Designing a minibinder against ribosomal protein uL30

The target is the archaeal large ribosomal subunit protein uL30.

Target sequence: MLAVIKVRGSNKTDVHIRRAFQELRLLKNNHLVLVDESQIGQVRKAKDYVTWGEIDEEHLLKLLQERGRMTGNKPLDDTVLNELGFGSLKEVASRLLDGSLKIRDIENMKPVFRMNPPRKGYHSTKRTVKTKGALGYRGKDINKLIDAMLEGGKSGQGEN

Starting binder sequence: SEEERAREIIFMAYLTSKKMPEKRDVVERVLRALAEEMKGNPKIAAAVRKQLARLERLRRKAAQ

Every structure here, and every gain, loss or tie, is a computed estimate rather than a measurement.

Round 1. The starting design is our first reference, the best design so far. Its Arg54 rests against the target's Glu83 and forms a salt bridge with Glu107. Does changing arginine 54 to histidine weaken or strengthen binding? Prediction: it weakens it, so the reference stays. His54 touches and hydrogen-bonds to Glu107, but the salt bridge and the Glu83 contact go, and binder Tyr14 stops packing against Glu107. Histidine may be too short here.

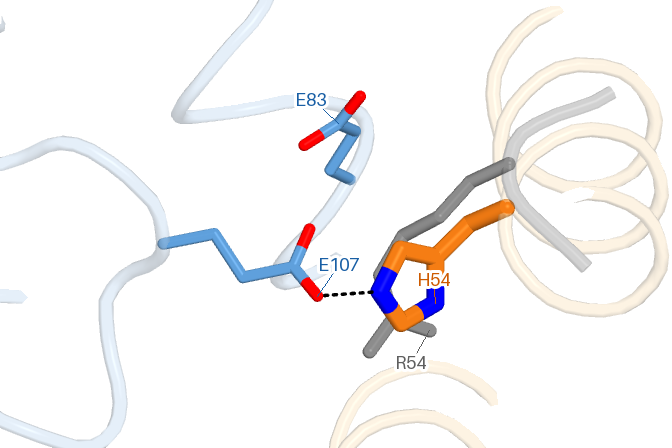
Arginine 54 to histidine, with the old side chain gray, the new one orange, and target Glu83 and Glu107 blue. The close-ups each come from a single predicted structure, whose polar contacts are dashed; a bond that most other predictions lack is treated as absent in the text.

Round 2. Glu8, in the binder's first helix, forms a salt bridge with target Arg95. Suppose we change glutamate 8 to arginine. Is that an upgrade? Prediction: no, a large downgrade. No reliable bound arrangement emerges, plausibly because two positive charges would now face each other.

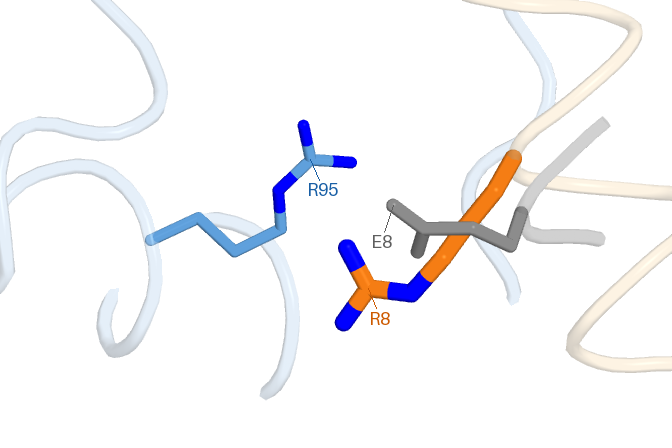
Glutamate 8 to arginine, with target Arg95.

Round 3. Binder Ile10 lies against target Gly85. Would changing isoleucine 10 to histidine disrupt binding? Prediction: yes, severely. The binder can no longer be placed with confidence. Glycine leaves the loop's backbone exposed, and an aliphatic side chain probably fits against it better than a polar ring.

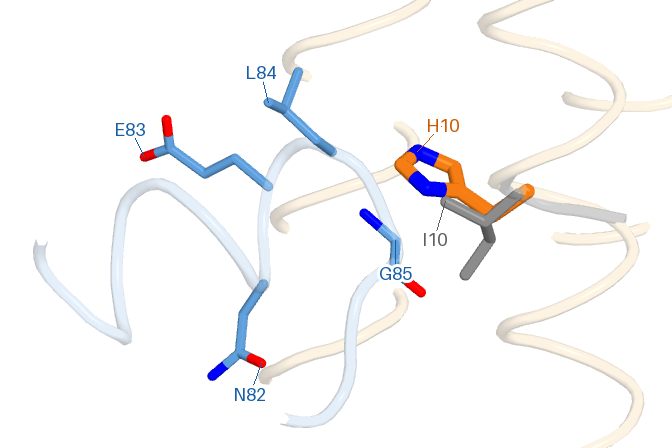
Isoleucine 10 to histidine, with target Asn82, Glu83, Leu84 and Gly85.

Round 4. In the binder's third helix, Ala47 and Lys50 both touch target Asn82. Does changing alanine 47 to glycine and lysine 50 to leucine weaken or strengthen binding? Prediction: it strengthens it, and both swaps enter the reference. Gly47 only grazes the target, while Leu50 settles against target Thr79 and Glu83. Leucine may suit their nonpolar carbons, though neither swap can take the credit alone.

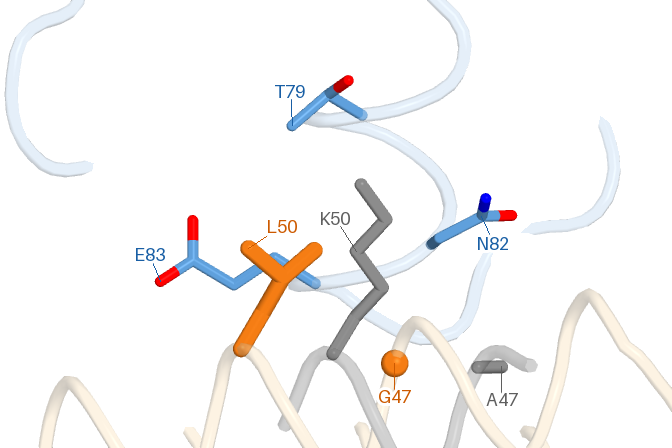
Lysine 50 to leucine and alanine 47 to glycine, with target Thr79, Asn82 and Glu83.

Round 5. Suppose we now change leucine 50 to histidine, replacing the side chain that covers target Thr79 and Glu83. Is that an upgrade? Prediction: no, a steep downgrade. His50 leaves both for target Asn82, which supports the idea that their patch prefers an aliphatic partner.

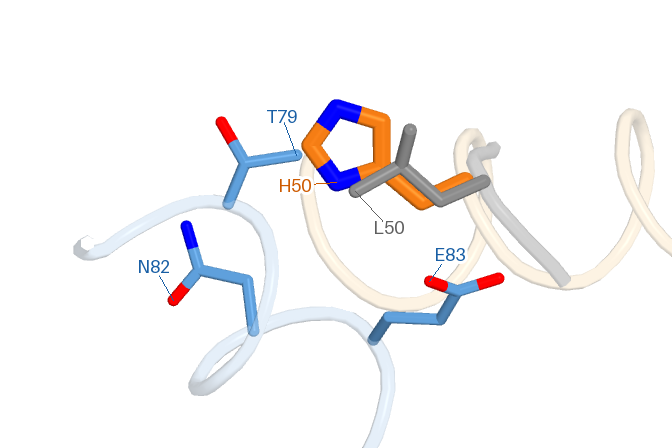
Leucine 50 to histidine, with target Thr79, Asn82 and Glu83.

Round 6. In the current reference, Arg54 lies along target Glu107 and pairs with its charge. Would changing arginine 54 to histidine disrupt binding in this setting? Prediction: yes, binding suffers. A hydrogen bond replaces the salt bridge. Binder Arg57 picks up a bridge to Glu107, apparently without making up for the shorter side chain.

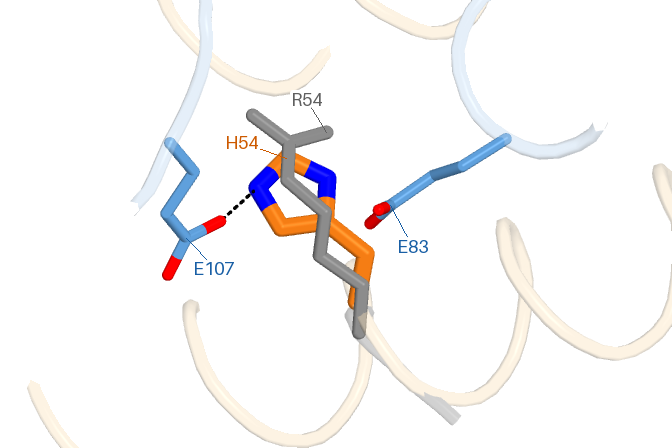
Arginine 54 to histidine, with target Glu83 and Glu107.

Round 7. Binder Tyr14 nestles against target Glu83, Leu84 and Asp105, and hydrogen-bonds to the backbone of Asp105 and Glu107. Does changing tyrosine 14 to glutamate weaken or strengthen binding? Prediction: it weakens it greatly. The modelled complex becomes uncertain, probably because the swap removes the ring and its hydroxyl and puts a negative charge among acidic residues.

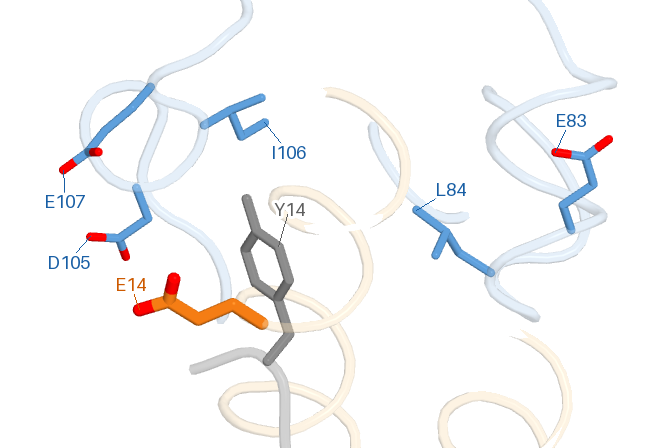
Tyrosine 14 to glutamate, with target Glu83, Leu84, Asp105, Ile106 and Glu107.

Round 8. Binder Glu8 pairs with target Arg95 while sitting near the like charge of target Glu91. Suppose we shorten glutamate 8 to aspartate. Is that an upgrade? Prediction: no, a downgrade. Asp8 keeps both relationships, but binder Lys19 loses its salt bridge to target Asp105. Length seems to matter along with charge, perhaps because a shorter bridge shifts the helix.

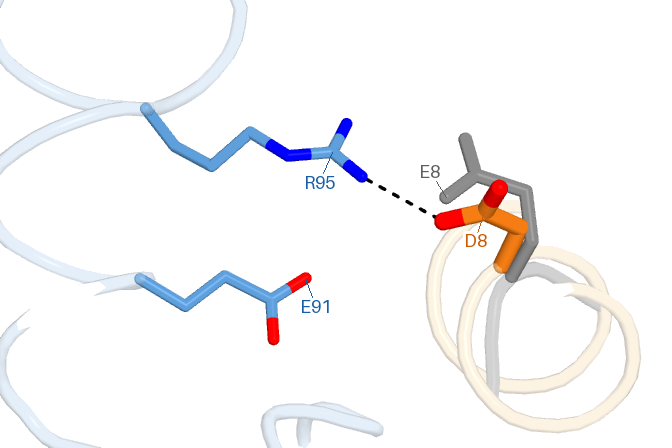
Glutamate 8 to aspartate, with target Glu91 and Arg95.

Round 9. Binder Arg7 stretches across the target's loop at Gly85, Phe86 and Gly87. Would changing arginine 7 to leucine disrupt binding? Prediction: yes, badly. Leu7 reaches only Gly85, suggesting that a long side chain is needed to cover this loop.

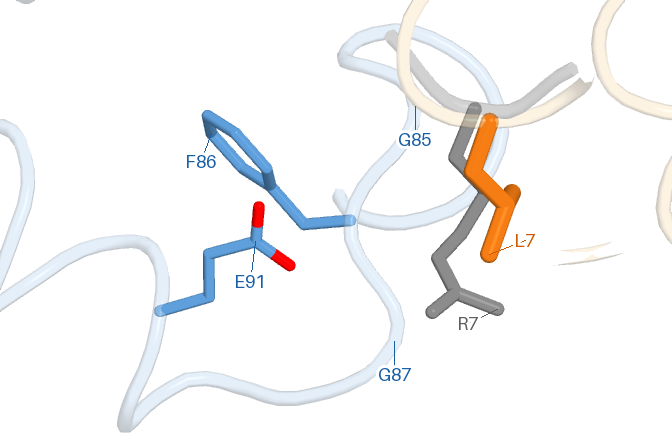
Arginine 7 to leucine, with target Gly85, Phe86, Gly87 and Glu91.

Round 10. Binder Arg59 has no lasting contact with the target. Does changing arginine 59 to lysine weaken or strengthen binding? Prediction: neither, it holds about steady, and the reference keeps arginine. Lys59 finds no partner either and preserves the charge, which probably explains the tie.

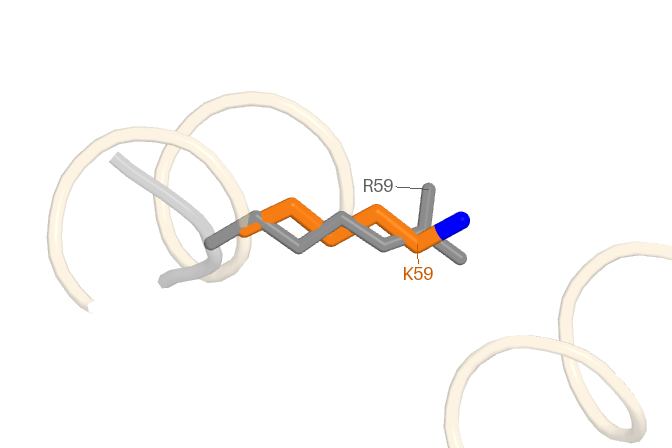
Arginine 59 to lysine, with no target residue near enough to draw.

Round 11. Binder Lys19 bridges to target Asp105, and binder Leu50 covers target Thr79 and Glu83. Suppose we change lysine 19 to arginine and leucine 50 to valine. Is that an upgrade? Prediction: no, a downgrade. Arg19 keeps the bridge, while Val50 trades Thr79 for target Asn82. Valine's shorter reach may be responsible, but the two swaps cannot be separated.

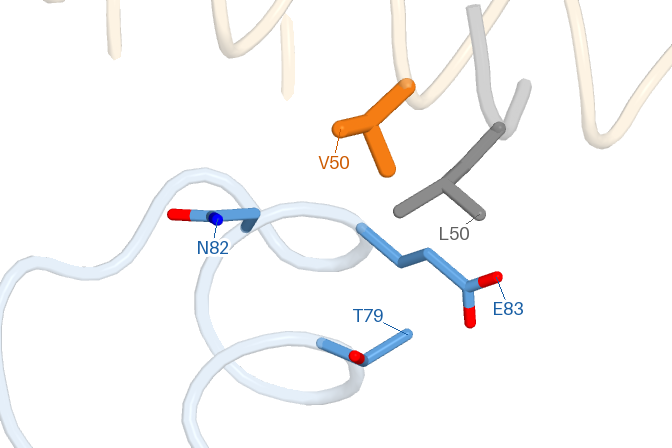
Leucine 50 to valine, with target Thr79, Asn82 and Glu83.

Round 12. Would changing arginine 54 to glutamine, giving up its salt bridge to target Glu107, disrupt binding? Prediction: no, binding looks largely undisturbed, and the reference stays. Gln54 merely brushes target Glu83 and Glu107, while binder Lys18 gains a bridge to Glu107. A positive charge at position 54 thus appears dispensable.

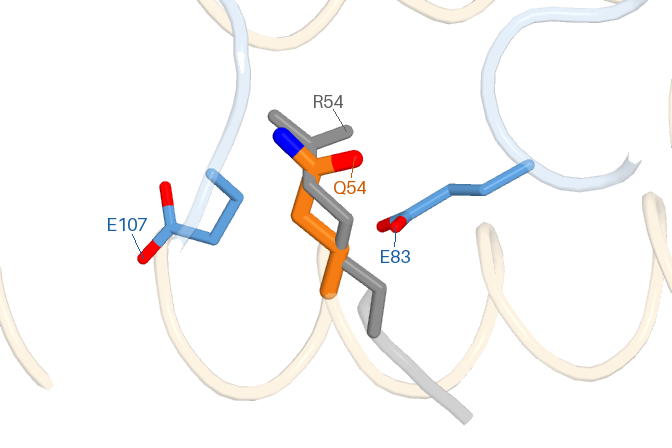
Arginine 54 to glutamine, with target Glu83 and Glu107.

Round 13. Start again from binder Arg54 paired with target Glu107. Does changing arginine 54 to asparagine weaken or strengthen binding? Prediction: it weakens it. The contacts match those seen with glutamine, including the new bridge from binder Lys18, so they do not explain the difference. As with histidine, shortness may be the drawback.

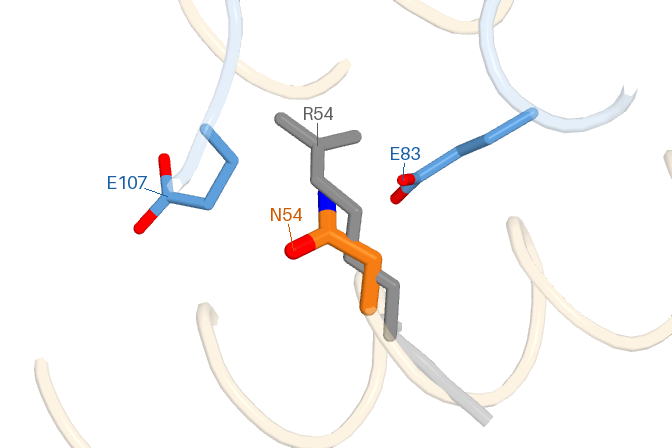
Arginine 54 to asparagine, with target Glu83 and Glu107.

Round 14. Ser17, in the binder's first helix, makes no consistent target contact. Suppose we change serine 17 to glutamine. Is that an upgrade? Prediction: yes, an upgrade, and Gln17 joins the reference. It has no regular partner either, so contacts do not account for the gain. Glutamine favors helices more than serine does and may steady this one.

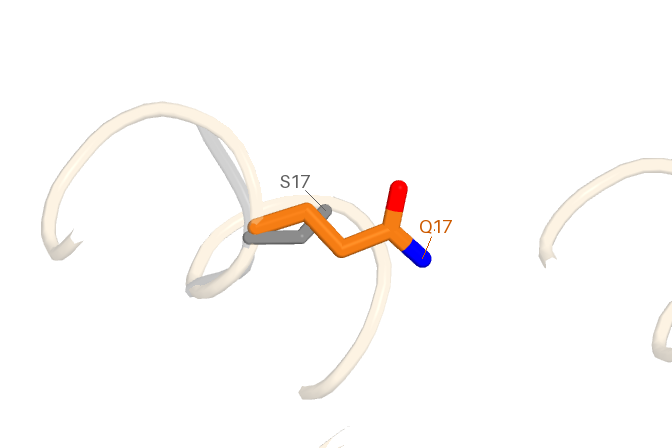
Serine 17 to glutamine, with no target residue near enough to draw.

Round 15. Binder Arg7 now rests on target Gly85 and Phe86. Would changing arginine 7 to histidine disrupt binding? Prediction: yes, severely. His7 touches Gly85 and hydrogen-bonds to its backbone but, like leucine, misses Phe86. Reaching that residue looks more valuable than the added bond.

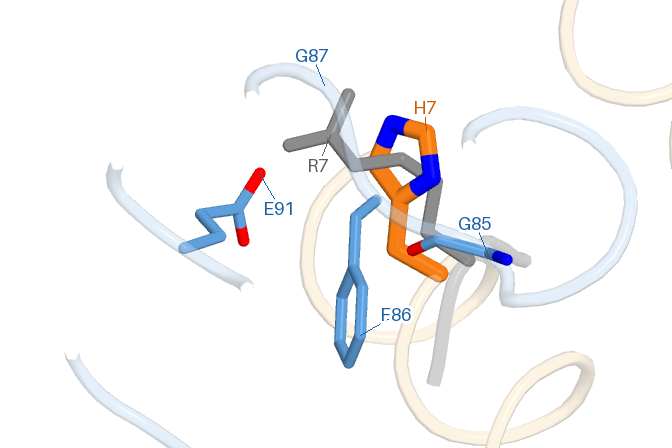
Arginine 7 to histidine, with target Gly85, Phe86, Gly87 and Glu91.

Round 16. Binder Gln51 hydrogen-bonds to the backbone of target Glu83. Does changing glutamine 51 to asparagine weaken or strengthen binding? Prediction: it strengthens it, giving a new reference. Asn51 keeps the bond, while binder Arg7 gains packing against target Gly87, and binder Tyr14 against target Asp105. The shorter amide may let the proteins sit closer.

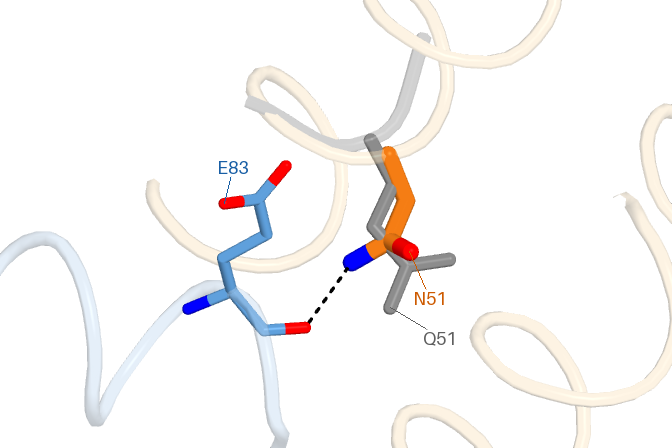
Glutamine 51 to asparagine, with target Glu83.

Round 17. Binder Glu8 and Arg54 form salt bridges with target Arg95 and Glu107, respectively. Suppose we change glutamate 8 to asparagine and arginine 54 to glutamate. Is that an upgrade? Prediction: no, a large downgrade. Asn8 offers Arg95 only a hydrogen bond, and Glu54 brings negative charge close to target Glu83 and Glu107. Either change, or both, could be responsible.

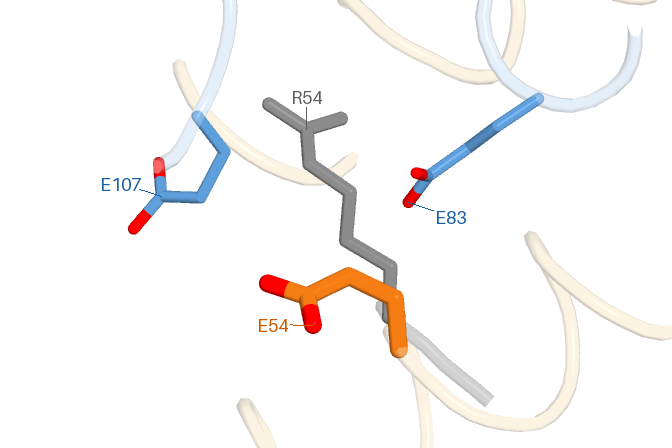
Arginine 54 to glutamate, with target Glu83 and Glu107.

Round 18. Binder Phe11 sits among target Phe86, Arg95, Ser100 and Leu101, and binder Arg54 pairs with target Glu107. Would changing phenylalanine 11 to isoleucine and arginine 54 to lysine disrupt binding? Prediction: yes, greatly. Ile11 touches only target Leu84 and Phe86, and Lys54 hardly meets the target. Losing the broad ring is a plausible cause, though neither swap is tested alone.

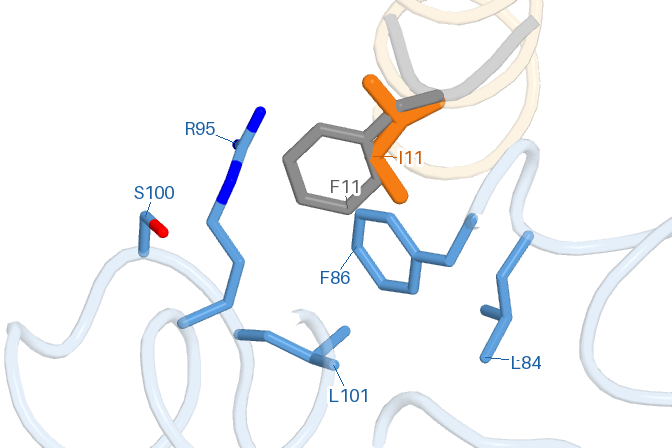
Phenylalanine 11 to isoleucine, with target Leu84, Phe86, Arg95, Ser100 and Leu101.

Round 19. Binder Ala53 has no persistent target contact. Does changing alanine 53 to glutamate weaken or strengthen binding? Prediction: neither, it stays about level, and the swap is not kept. Glu53 also lacks a steady partner, so its charge probably matters little.

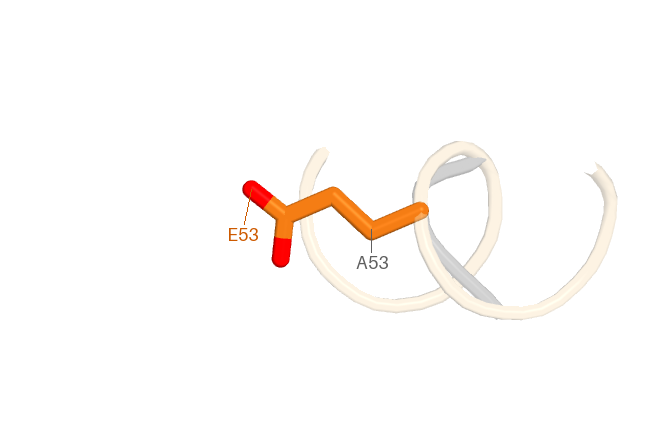
Alanine 53 to glutamate, with no target residue near enough to draw.

The best design overall is the reference from round 16, which carries serine 17 to glutamine, alanine 47 to glycine, lysine 50 to leucine and glutamine 51 to asparagine. It is predicted to bind far better than the starting design, and its interface is modelled with confidence.

Final binder sequence: SEEERAREIIFMAYLTQKKMPEKRDVVERVLRALAEEMKGNPKIAAGVRLNLARLERLRRKAAQ

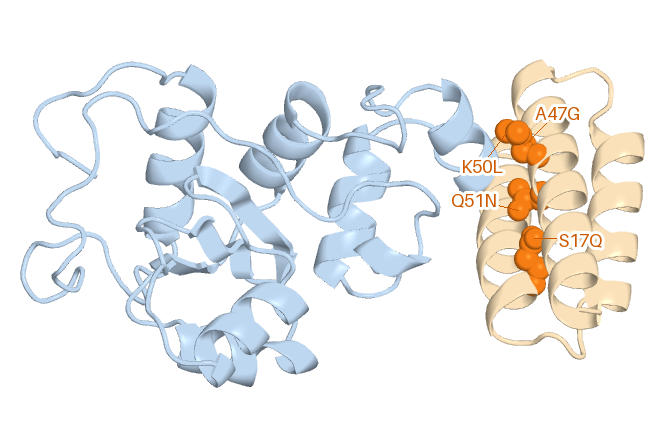
The whole final complex, with the target pale blue, the binder pale orange and side chains that differ from the start as orange spheres.

So what does this target want from a binder? On the binder's first helix, the predictions favor a long arginine at 7 reaching target Phe86, an aliphatic isoleucine at 10 against target Gly85, and glutamate at 8 opposite target Arg95. They favor tyrosine at 14, which both packs and bonds to the target's backbone, and, less certainly, an aromatic ring at 11. Binder Lys18 and Lys19 complement target Glu107 and Asp105 in the final model, and glutamine at 17 seems to help indirectly.

On the third helix, the predictions favor leucine at 50 against target Thr79 and Glu83, tested only alongside glycine at 47, and a short amide at 51 bonding to the Glu83 backbone. Arginine and glutamine serve about equally at 54.

The predictions argue against leucine or histidine at 7, aspartate at 8, histidine at 10 or 50, and histidine or asparagine at 54. They also disfavor like charges facing each other: a positive side chain at 8, or a negative one at 14 and possibly at 54.